# Reading a minibinder's interface with a Klebsiella TraI domain-containing protein

The target is a TraI domain-containing protein from Klebsiella, and the sequence used may be a single domain of it. The site is a largely hydrophobic, helical surface bordered by loops, one of them rich in histidine. A 90-residue minibinder meets it mainly through helices 1 and 2. Every structure and every conclusion about binding here comes from computational prediction, not measurement.

Target sequence: MSIISRLFLKIRVALFGGPDHDIIFDTDDEYDIPHTPNKDVQSYLDYPSKPAGITLFSEREILSVHANRLQEINMYIGLPNSDLSEDAYTFTNLVIKPLMEYTRWIHLLPASENHHHAGTGGLLTHSLETAFLALKFAYSTELLPIGLQDEEQIRKRRYLYAAFICGLLHDAGKIFDVDVISSTPGVKSTWRPLSSSLMDWAKSNRIFSYEVIWRKRQANEHSVRAPVFLERCLNDTCLNYLSDVVKERGNDSNLL

Starting binder: MSSLALILAFLPRAITLPDEALEEYFDERGIDPNENEEEYERVKDEIIKEKFELYKALMDKYNSEGEVTEEDVEEQIEKLEEFIEKILSE

Predicted complex (target, then binder):
């Protein structure tokens, strides 16, 4: 759904006093991830090297490559998809929106210089792998029933989400292990993850390709920096959902 | 920190595969993981199964005793590190 389509809907509502089925547009278009990978992005990622640097793609295009994984996460995470309000606890609001923000920060960065997931896009692939594994671990264990069965189902769903987020963001601190340098002809700029996402930096500086320069890595440094990403990737709806799990009959603190 | 929060704090350790150590393990033996995918996946599966059992032990303790302590988590981390070291030295 385009910005123009949303503007058109607002104009029609103002003129005619309410929505009509024929003129109602889904305002969640940017968060509707295609069910099949974009072939151009997939082919690009499959090439073994990027001699001209890494090309900028949109968050939606990048996440489409992971459509099968997203469907698997959706099957286990126990979130509804039917409520369209912005603060509803849905798969879109609790999973897709944080993933879009995470992708803005990490784009197609590799997970390591020379090891598994060293290829273009490896960090996101790794993050989704570990998020799904964490989700499966949590799904495969029981929580002791403390009270009514309905309360335990709510606790279980919140615990599943907490596990997913822990797995997703555990390695996010790796963005501090690199410098990102424009490889766009005529543009000299370096990105550091201090004040803006990689993709916002690229847009602001008219960058369409970049190179990754690795710093000397410190053991466990990125796990220390992971909490910083909670505030960058999780909006109030996500944080509220997480904080509700914290309360185990009046004694529990925050999960994170 | 609550017991569930402590178990969740262990989770990143349990789900992180030691990819660098695995790649070094195969390199030292002259085995290309890309051409020996079955053996690579076998080792990964063994590691994942043990990690799940270590995680499950914390959850089982929570369910039976109502509490998991920082010492419990530290013990499981030590067991995980010992297991990884053992399997990769073989």
């Amino acid at each position: 759904m385009s910005i123009i389509s949303r503007l058109f809907l607002k104009i029609r509502v103002a003129l005619f006093g309410g929505p009509d089925h024929d003129i109602i547009f889904d305002t969640d278009d940017e968060y509707d991830i295609p069910h099949t990978p974009n072939k151009d992005v997939q082919s690009y990622l499959d090439y073994p090297s990027k001699p001209a640097g890494i090309t900028l793609f949109s968050e939606r295009e990048i996440l489409s490559v992971h459509a099968n994984r997203l469907q698997e996460i959706n099957m286990y995470i126990g979130l509804p998809n039917s409520d369209l309000s912005e603060d509803a606890y849905t798969f879109t609001n609790l999973v897709i929106k944080p993933l879009m923000e995470y992708t803005r920060w990490i784009h197609l960065l590799p997970a390591s210089e020379n090891h598994h997931h060293a290829g273009t896009g490896g960090l996101l692939t790794h993050s989704l792998e570990t998020a799904f594994l964490a989700l499966k671990f949590a799904y495969s264990t029981e929580l002791l029933p403390i009270g009514l069965q309905d309360e335990e189902q709510i606790r279980k769903r919140r615990y599943l989400y907490a596990a997913f987020i822990c797995g997703l963001l555990h390695d996010a601190g790796k963005i501090f292990d690199v410098d990102v340098i424009s490889s766009t002809p005529g543009v000299k700029s370096t990105w550091r993850p201090l004040s803006s996402s990689l993709m916002d930096w690229a847009k602001s500086n008219r960058i369409f390709s970049y190179e990754v320069i690795w710093r000397k890595r410190q053991a466990n440094e990125h796990s220390v920096r992971a909490p910083v990403f909670l505030e960058r990737c999780l909006n109030d709806t996500c944080l509220n959902y997480l904080s509700d799990v914290v309360k185990e009959r009046g004694n529990d603190s925050n999960l994170l | 920190m609550s017991s569930l929060a402590l178990i969740l704090a262990f989770l990143p350790r349990a789900i992180t595969l030691p990819d660098e150590a695995l790649e070094e393990y195969f390199d030292e033996r002259g085995i290309d993981p890309n051409e020996n995918e079955e053996e690579y996946e076998r080792v990964k599966d063994e590691i994942i199964k043990e990690k799940f059992e270590l995680y499950k032990a914390l959850m089982d303790k929570y369910n039976s005793e109502g509490e998991v302590t920082e010492e419990d988590v530290e013990e499981q981390i030590e067991k995980l590190e010992e297991f990884i070291e053992k399997i990769l030295s073989e």

Each mutant carries a swap in the binder and is compared with the running best, which at first is the starting design.

## Helix 1 and the loop beyond it

Q: What does L8W, early in helix 1, do?

A: It ranks far lower and is discarded. Binder L8 nestles among target Y159, A162, A163 and L255, whereas the tryptophan mutant cannot be placed on the target with confidence. The likely reason is size: a hollow lined with alanines can fit leucine closely yet leave no room for a double ring.

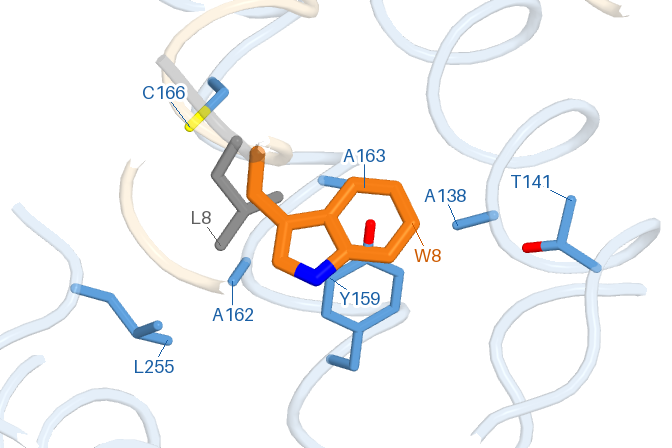
L8W overlaid on the earlier design's pose near target Y159, A162, A163 and L255, with the old side chain gray, the new one orange and target residues blue. Here and below, any dashes link polar atoms that lie close in one sampled model; the discussion ignores those that don't recur across predictions.

Q: How does P12V fare, one turn further along?

A: It ranks higher and becomes the running best. The proline touches target H170; valine keeps that contact and adds target C166. Elsewhere, binder Y62 gains target L143, while contacts with target A163 and H116 are lost. The extra nonpolar packing may help, as may restoring the backbone hydrogen bond that proline cannot donate within a helix.

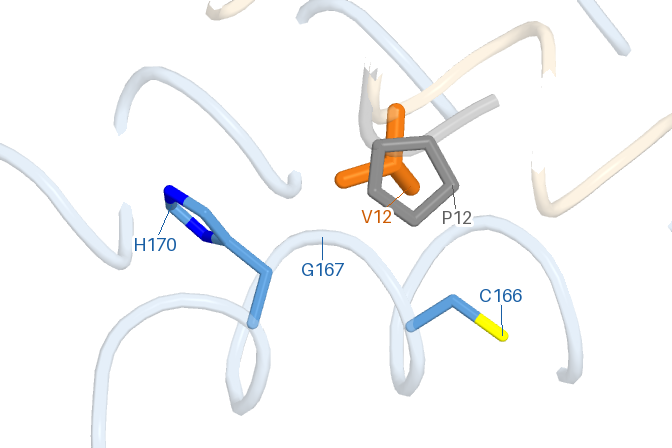
P12V beside target C166, G167 and H170.

Q: What follows from I15F, on the same face of the helix?

A: Predicted binding is far worse, so isoleucine stays. Binder I15 lies against target T130, L133 and A134, but phenylalanine yields no reliable bound arrangement. As at position 8, a rigid ring probably overfills a space suited to an aliphatic side chain.

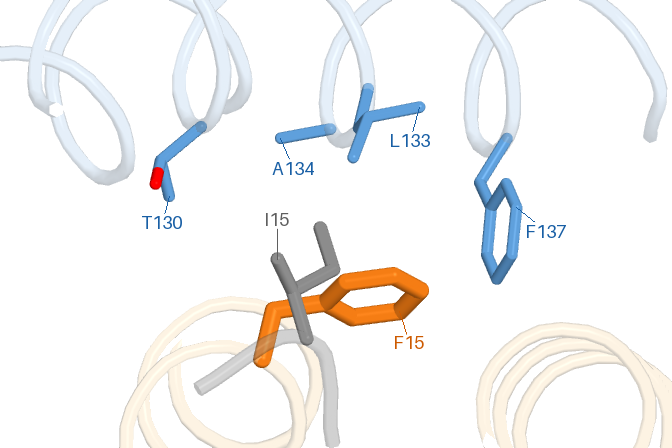
I15F overlaid on the earlier design's pose near target T130, L133, A134 and F137.

Q: Does I31L, in the loop after helix 1, make a difference?

A: The rank hardly moves, and the swap is not kept. Neither side chain touches the target consistently, so exchanging these similar residues has little to act on. A new contact elsewhere, between binder M59 and target L143, brings no evident benefit.

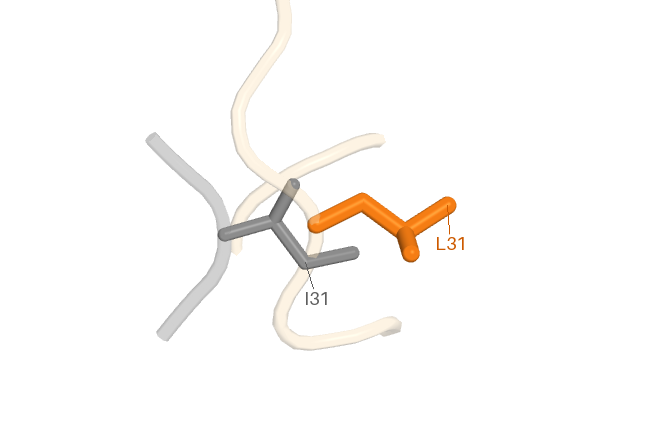
I31L, with no target residue near enough to be drawn.

## Helix 2 across the target's aromatic residues

Q: What happens with Y55R, in helix 2?

A: This mutant ranks far below the running best and is dropped. Binder Y55 rests on target F137 and T141 and hydrogen-bonds to target T141 and Y159. With arginine, the prediction finds no dependable way to seat the binder. Arginine can donate hydrogen bonds, but it presumably replaces the ring poorly and brings charge into a mostly nonpolar patch.

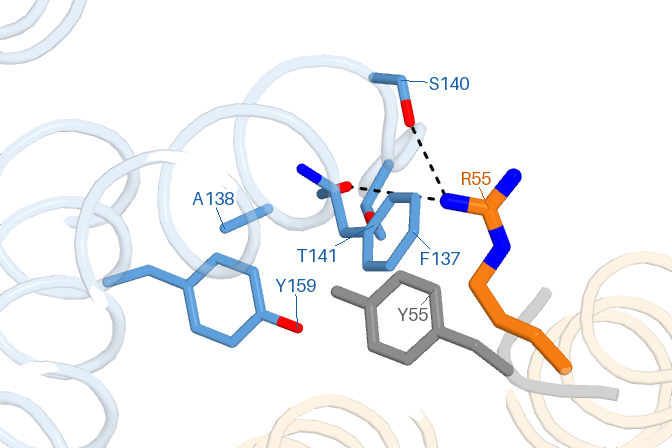
Y55R with target F137, S140, T141 and Y159.

Q: And Y55K, at the same position?

A: It is also predicted to bind far worse, and tyrosine remains. Lysine touches target F137 and hydrogen-bonds to its backbone and to target S140, but gives up the links to target T141 and Y159. Nearby packing shifts too, with binder K51 leaving target F137 and binder F52 leaving target S140. Both mutants suggest that a flexible, positive chain cannot stand in for tyrosine's ring and hydroxyl.

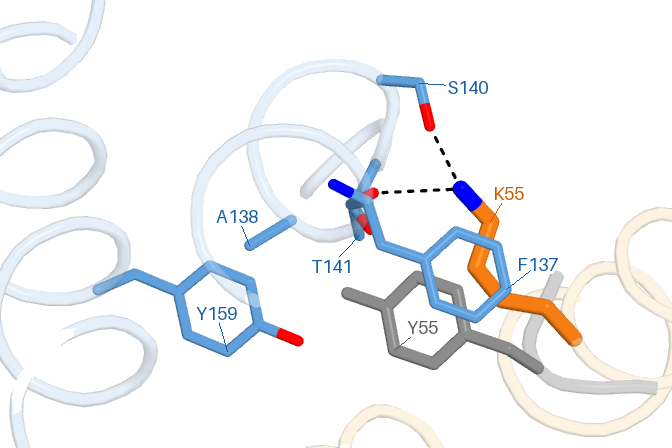
Y55K with target F137, S140, T141 and Y159.

Q: What does reversing a charge with K51E do, one turn earlier?

A: The design ranks higher, and E51 joins V12 in the running best. Lysine and glutamate both lean on target F137, and binder I48 now packs against target L133. No salt bridge appears, so the contacts say little about why the swap helps.

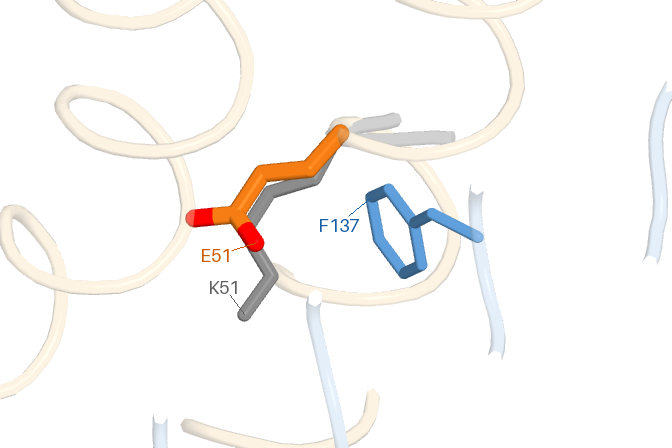
K51E next to target F137.

## The middle of helix 1

Q: How does P18K compare?

A: It is predicted to bind better and is carried forward. The proline has no lasting target contact, and lysine only grazes target L133. The larger changes are next door: binder D19 gains hydrogen bonds to target H126 and H170, and binder I15 trades target L133 and A134 for H170, which binder V12 releases. Removing proline plausibly lets the helix settle differently and brings D19 within reach of the histidines.

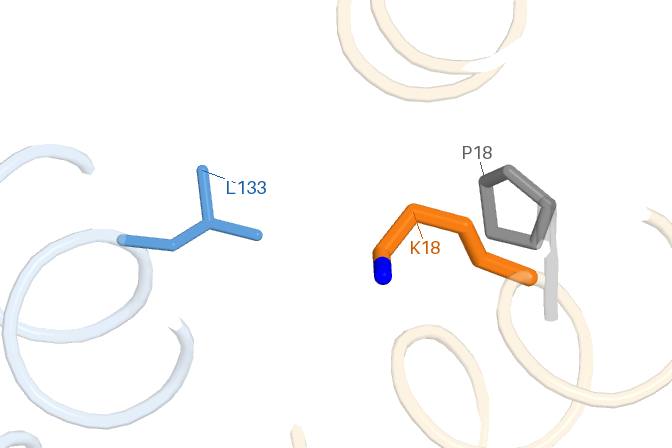
P18K near target L133.

## Helix 2 beside target F137

Q: What does the reversal E51K do in this background?

A: It ranks lower, so glutamate stays. Either residue touches target F137. The mutant gains hydrogen bonds to target T141 and E248 but loses one between binder E37 and target H116. These scattered changes offer no clear explanation, although lysine has now trailed glutamate in two backgrounds.

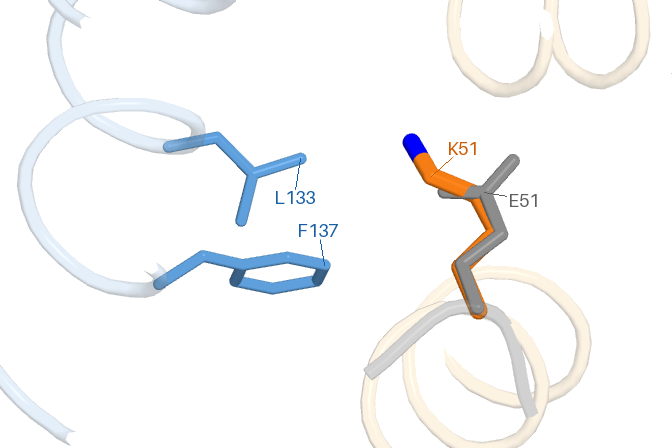
E51K with target L133 and F137.

Q: What about E51S, which is small and uncharged?

A: It ranks about level, and the running best is unchanged. Serine still touches target F137, while binder N34 loses its hydrogen bond to the backbone of target H115. Since a neutral residue does as well as glutamate, the benefit at position 51 seems to come from removing lysine more than from adding negative charge.

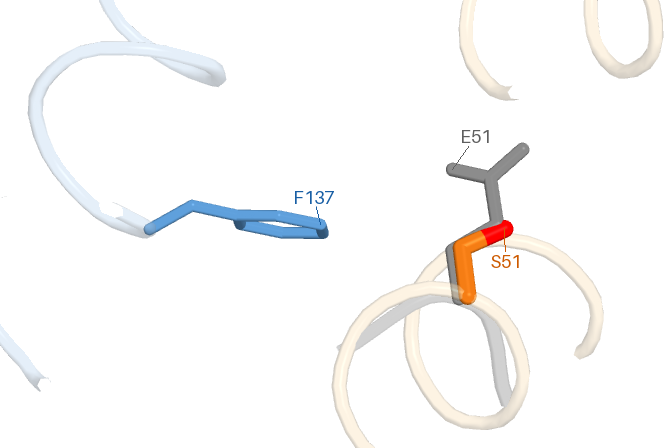
E51S next to target F137.

## The rim near the target's C-terminal segment

Q: Does E67K, in the loop after helix 2, change the prediction?

A: The rank is much the same, so E67 is retained. Target E248 is in the vicinity, but neither glutamate nor lysine makes a steady target contact. An opposite charge nearby does not guarantee a salt bridge, particularly for a side chain free to move in water.

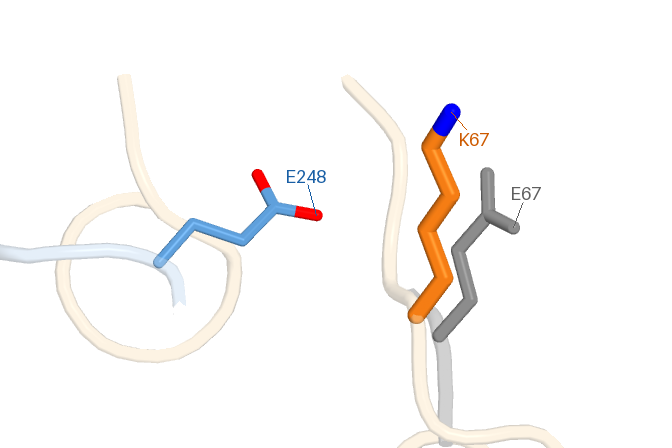
E67K in the vicinity of target E248.

Q: How does L4K fare, at the start of helix 1?

A: Predicted binding is essentially unchanged, and leucine stays. Binder L4 touches target L143, Y159 and V246, while lysine keeps only Y159. At this edge of the site, lysine's carbon chain can probably lie on the ring while its charge stays in solvent.

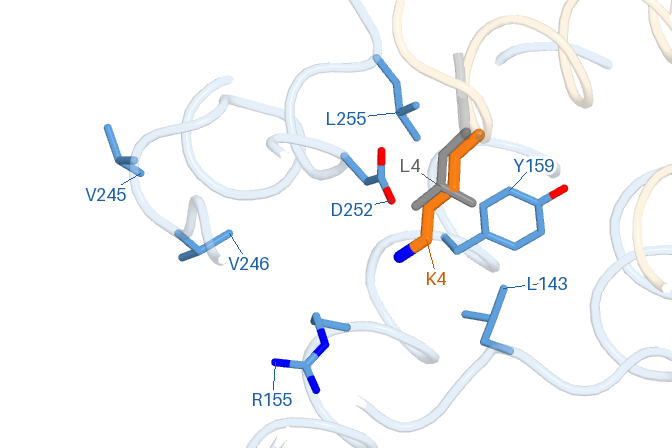
L4K among target L143, R155, Y159, V246 and L255.

## Facing the histidine-rich loop

Q: What comes of E37R, at the start of helix 2?

A: It ranks alongside the running best and is not adopted. Binder E37 hydrogen-bonds to target H116, whereas arginine finds no steady partner. Binder Y40 also loses its hydrogen bond to that histidine, and binder N34 switches to it from the backbone of target H115. This polar network appears able to rearrange at little cost.

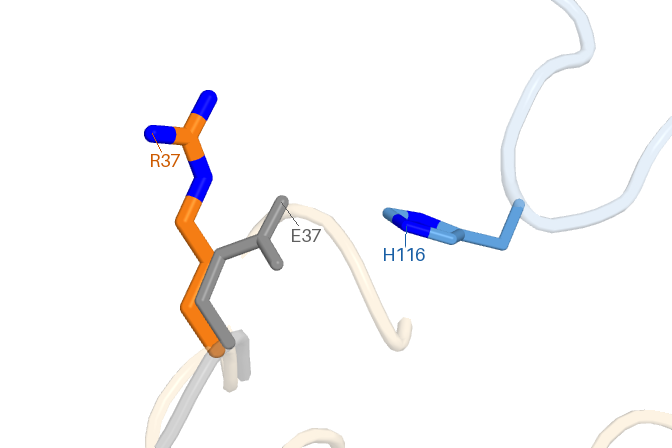
E37R near target H116.

Q: And E37D, which keeps the charge on a shorter chain?

A: Again the rank holds, and E37 stays. Aspartate makes no stable contact with target H116, perhaps for lack of reach, and binder N34 lets go of the target H115 backbone. Both swaps imply that the glutamate's hydrogen bond adds little, as is common where water competes.

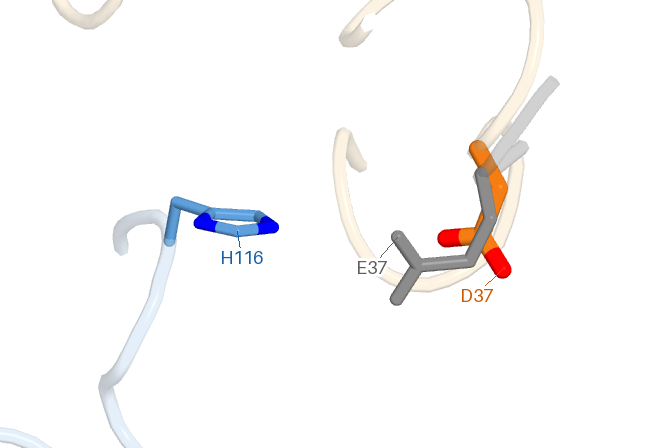
E37D near target H116.

Q: What does N34Y do in the loop between helices 1 and 2?

A: This mutant ranks about the same and is set aside. In place of asparagine's hydrogen bond to the target H115 backbone, tyrosine packs against target P48 and H116 and hydrogen-bonds to the backbone of target A118 and G119. There is room for a ring here, but the added contacts bring no predicted gain.

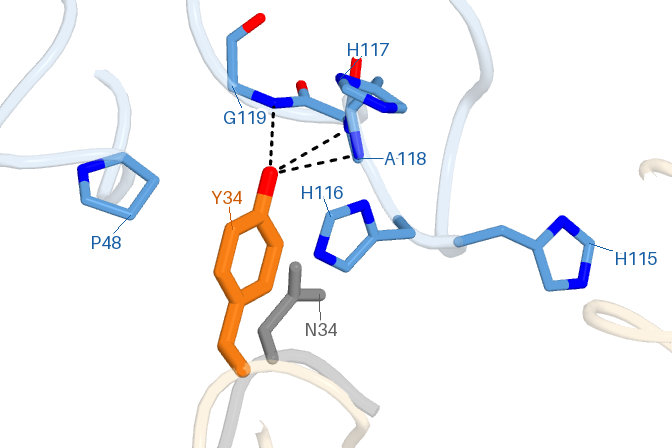
N34Y with target P48, H115, H116, A118 and G119.

Q: How does the neighboring swap P33K turn out?

A: There is no appreciable change in rank, so proline remains. It touches target H115 and H116, while lysine touches only H116, and binder N34 and E37 lose their hydrogen bonds to this loop. Unlike the prolines replaced in helix 1, P33 sits in a loop, where there is presumably no helical distortion to relieve.

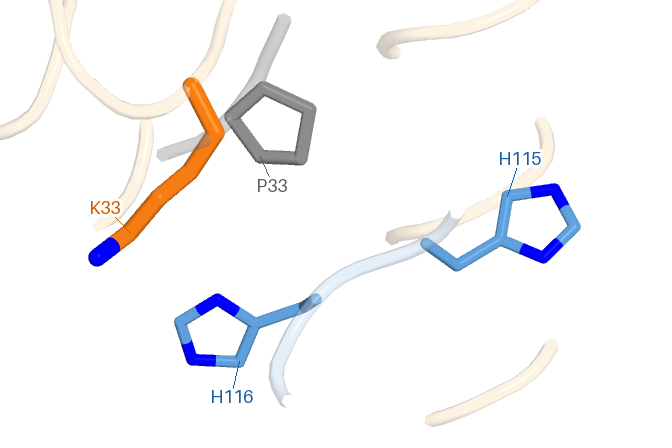
P33K beside target H115 and H116.

## Helix 1 beside target L133

Q: What is the effect of K18Y, back in helix 1?

A: The two designs rank about equally, and lysine is kept. Lysine brushes target L133, and tyrosine only skims target E129, T130 and L133. That such different side chains do equally well suggests that P18K helps mainly by removing proline.

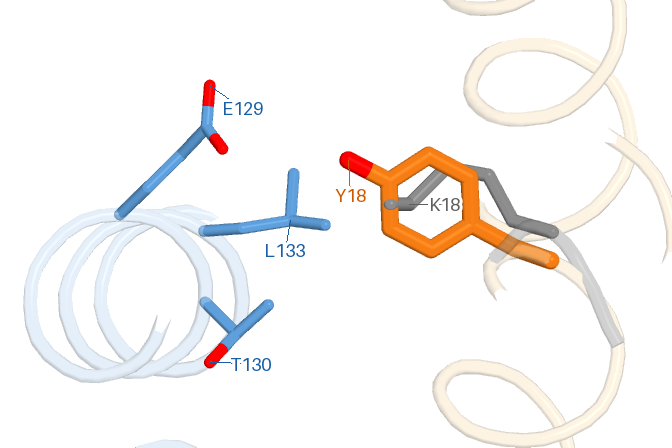
K18Y near target E129, T130 and L133.

## What this target wants

The best design is P12V/P18K/K51E. It ranks far higher than the start, and its interface is predicted with confidence.

Final binder: MSSLALILAFLVRAITLKDEALEEYFDERGIDPNENEEEYERVKDEIIKEEFELYKALMDKYNSEGEVTEEDVEEQIEKLEEFIEKILSE

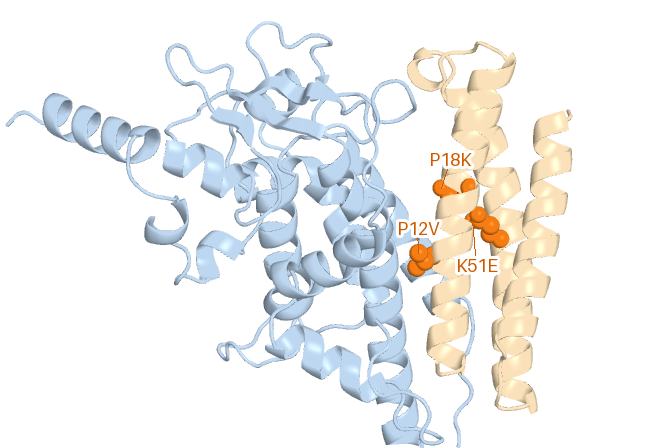
The final complex, with the target pale blue, the binder pale orange and the side chains that differ from the start as orange spheres.

The predictions favor an aliphatic face on helix 1: binder L8 among target Y159, A162, A163, C166 and L255, binder V12 on target C166, and binder I15 against target T130 and H170. They disfavor large rings at positions 8 and 15 and proline at 12 and 18. With proline gone from 18, binder D19 reaches target H126 and H170, although its own contribution is untested.

On helix 2, the predictions favor tyrosine at 55, packed on target F137 and T141 and hydrogen-bonded to target Y159. Arginine and lysine should be avoided there. At 51, glutamate or serine is preferred to lysine. Binder L11, I48, F52 and M59 extend the nonpolar contact, and binder N63 hydrogen-bonds to the backbone of target E142 and L144, but none of these is tested by a swap.

Binder positions 4, 31, 33, 34, 37 and 67 tolerate the swaps tried without improving. Overall, the predictions favor closely fitting side chains on the target's hydrophobic helices, presented by binder helices uninterrupted by proline, with more freedom around the rim.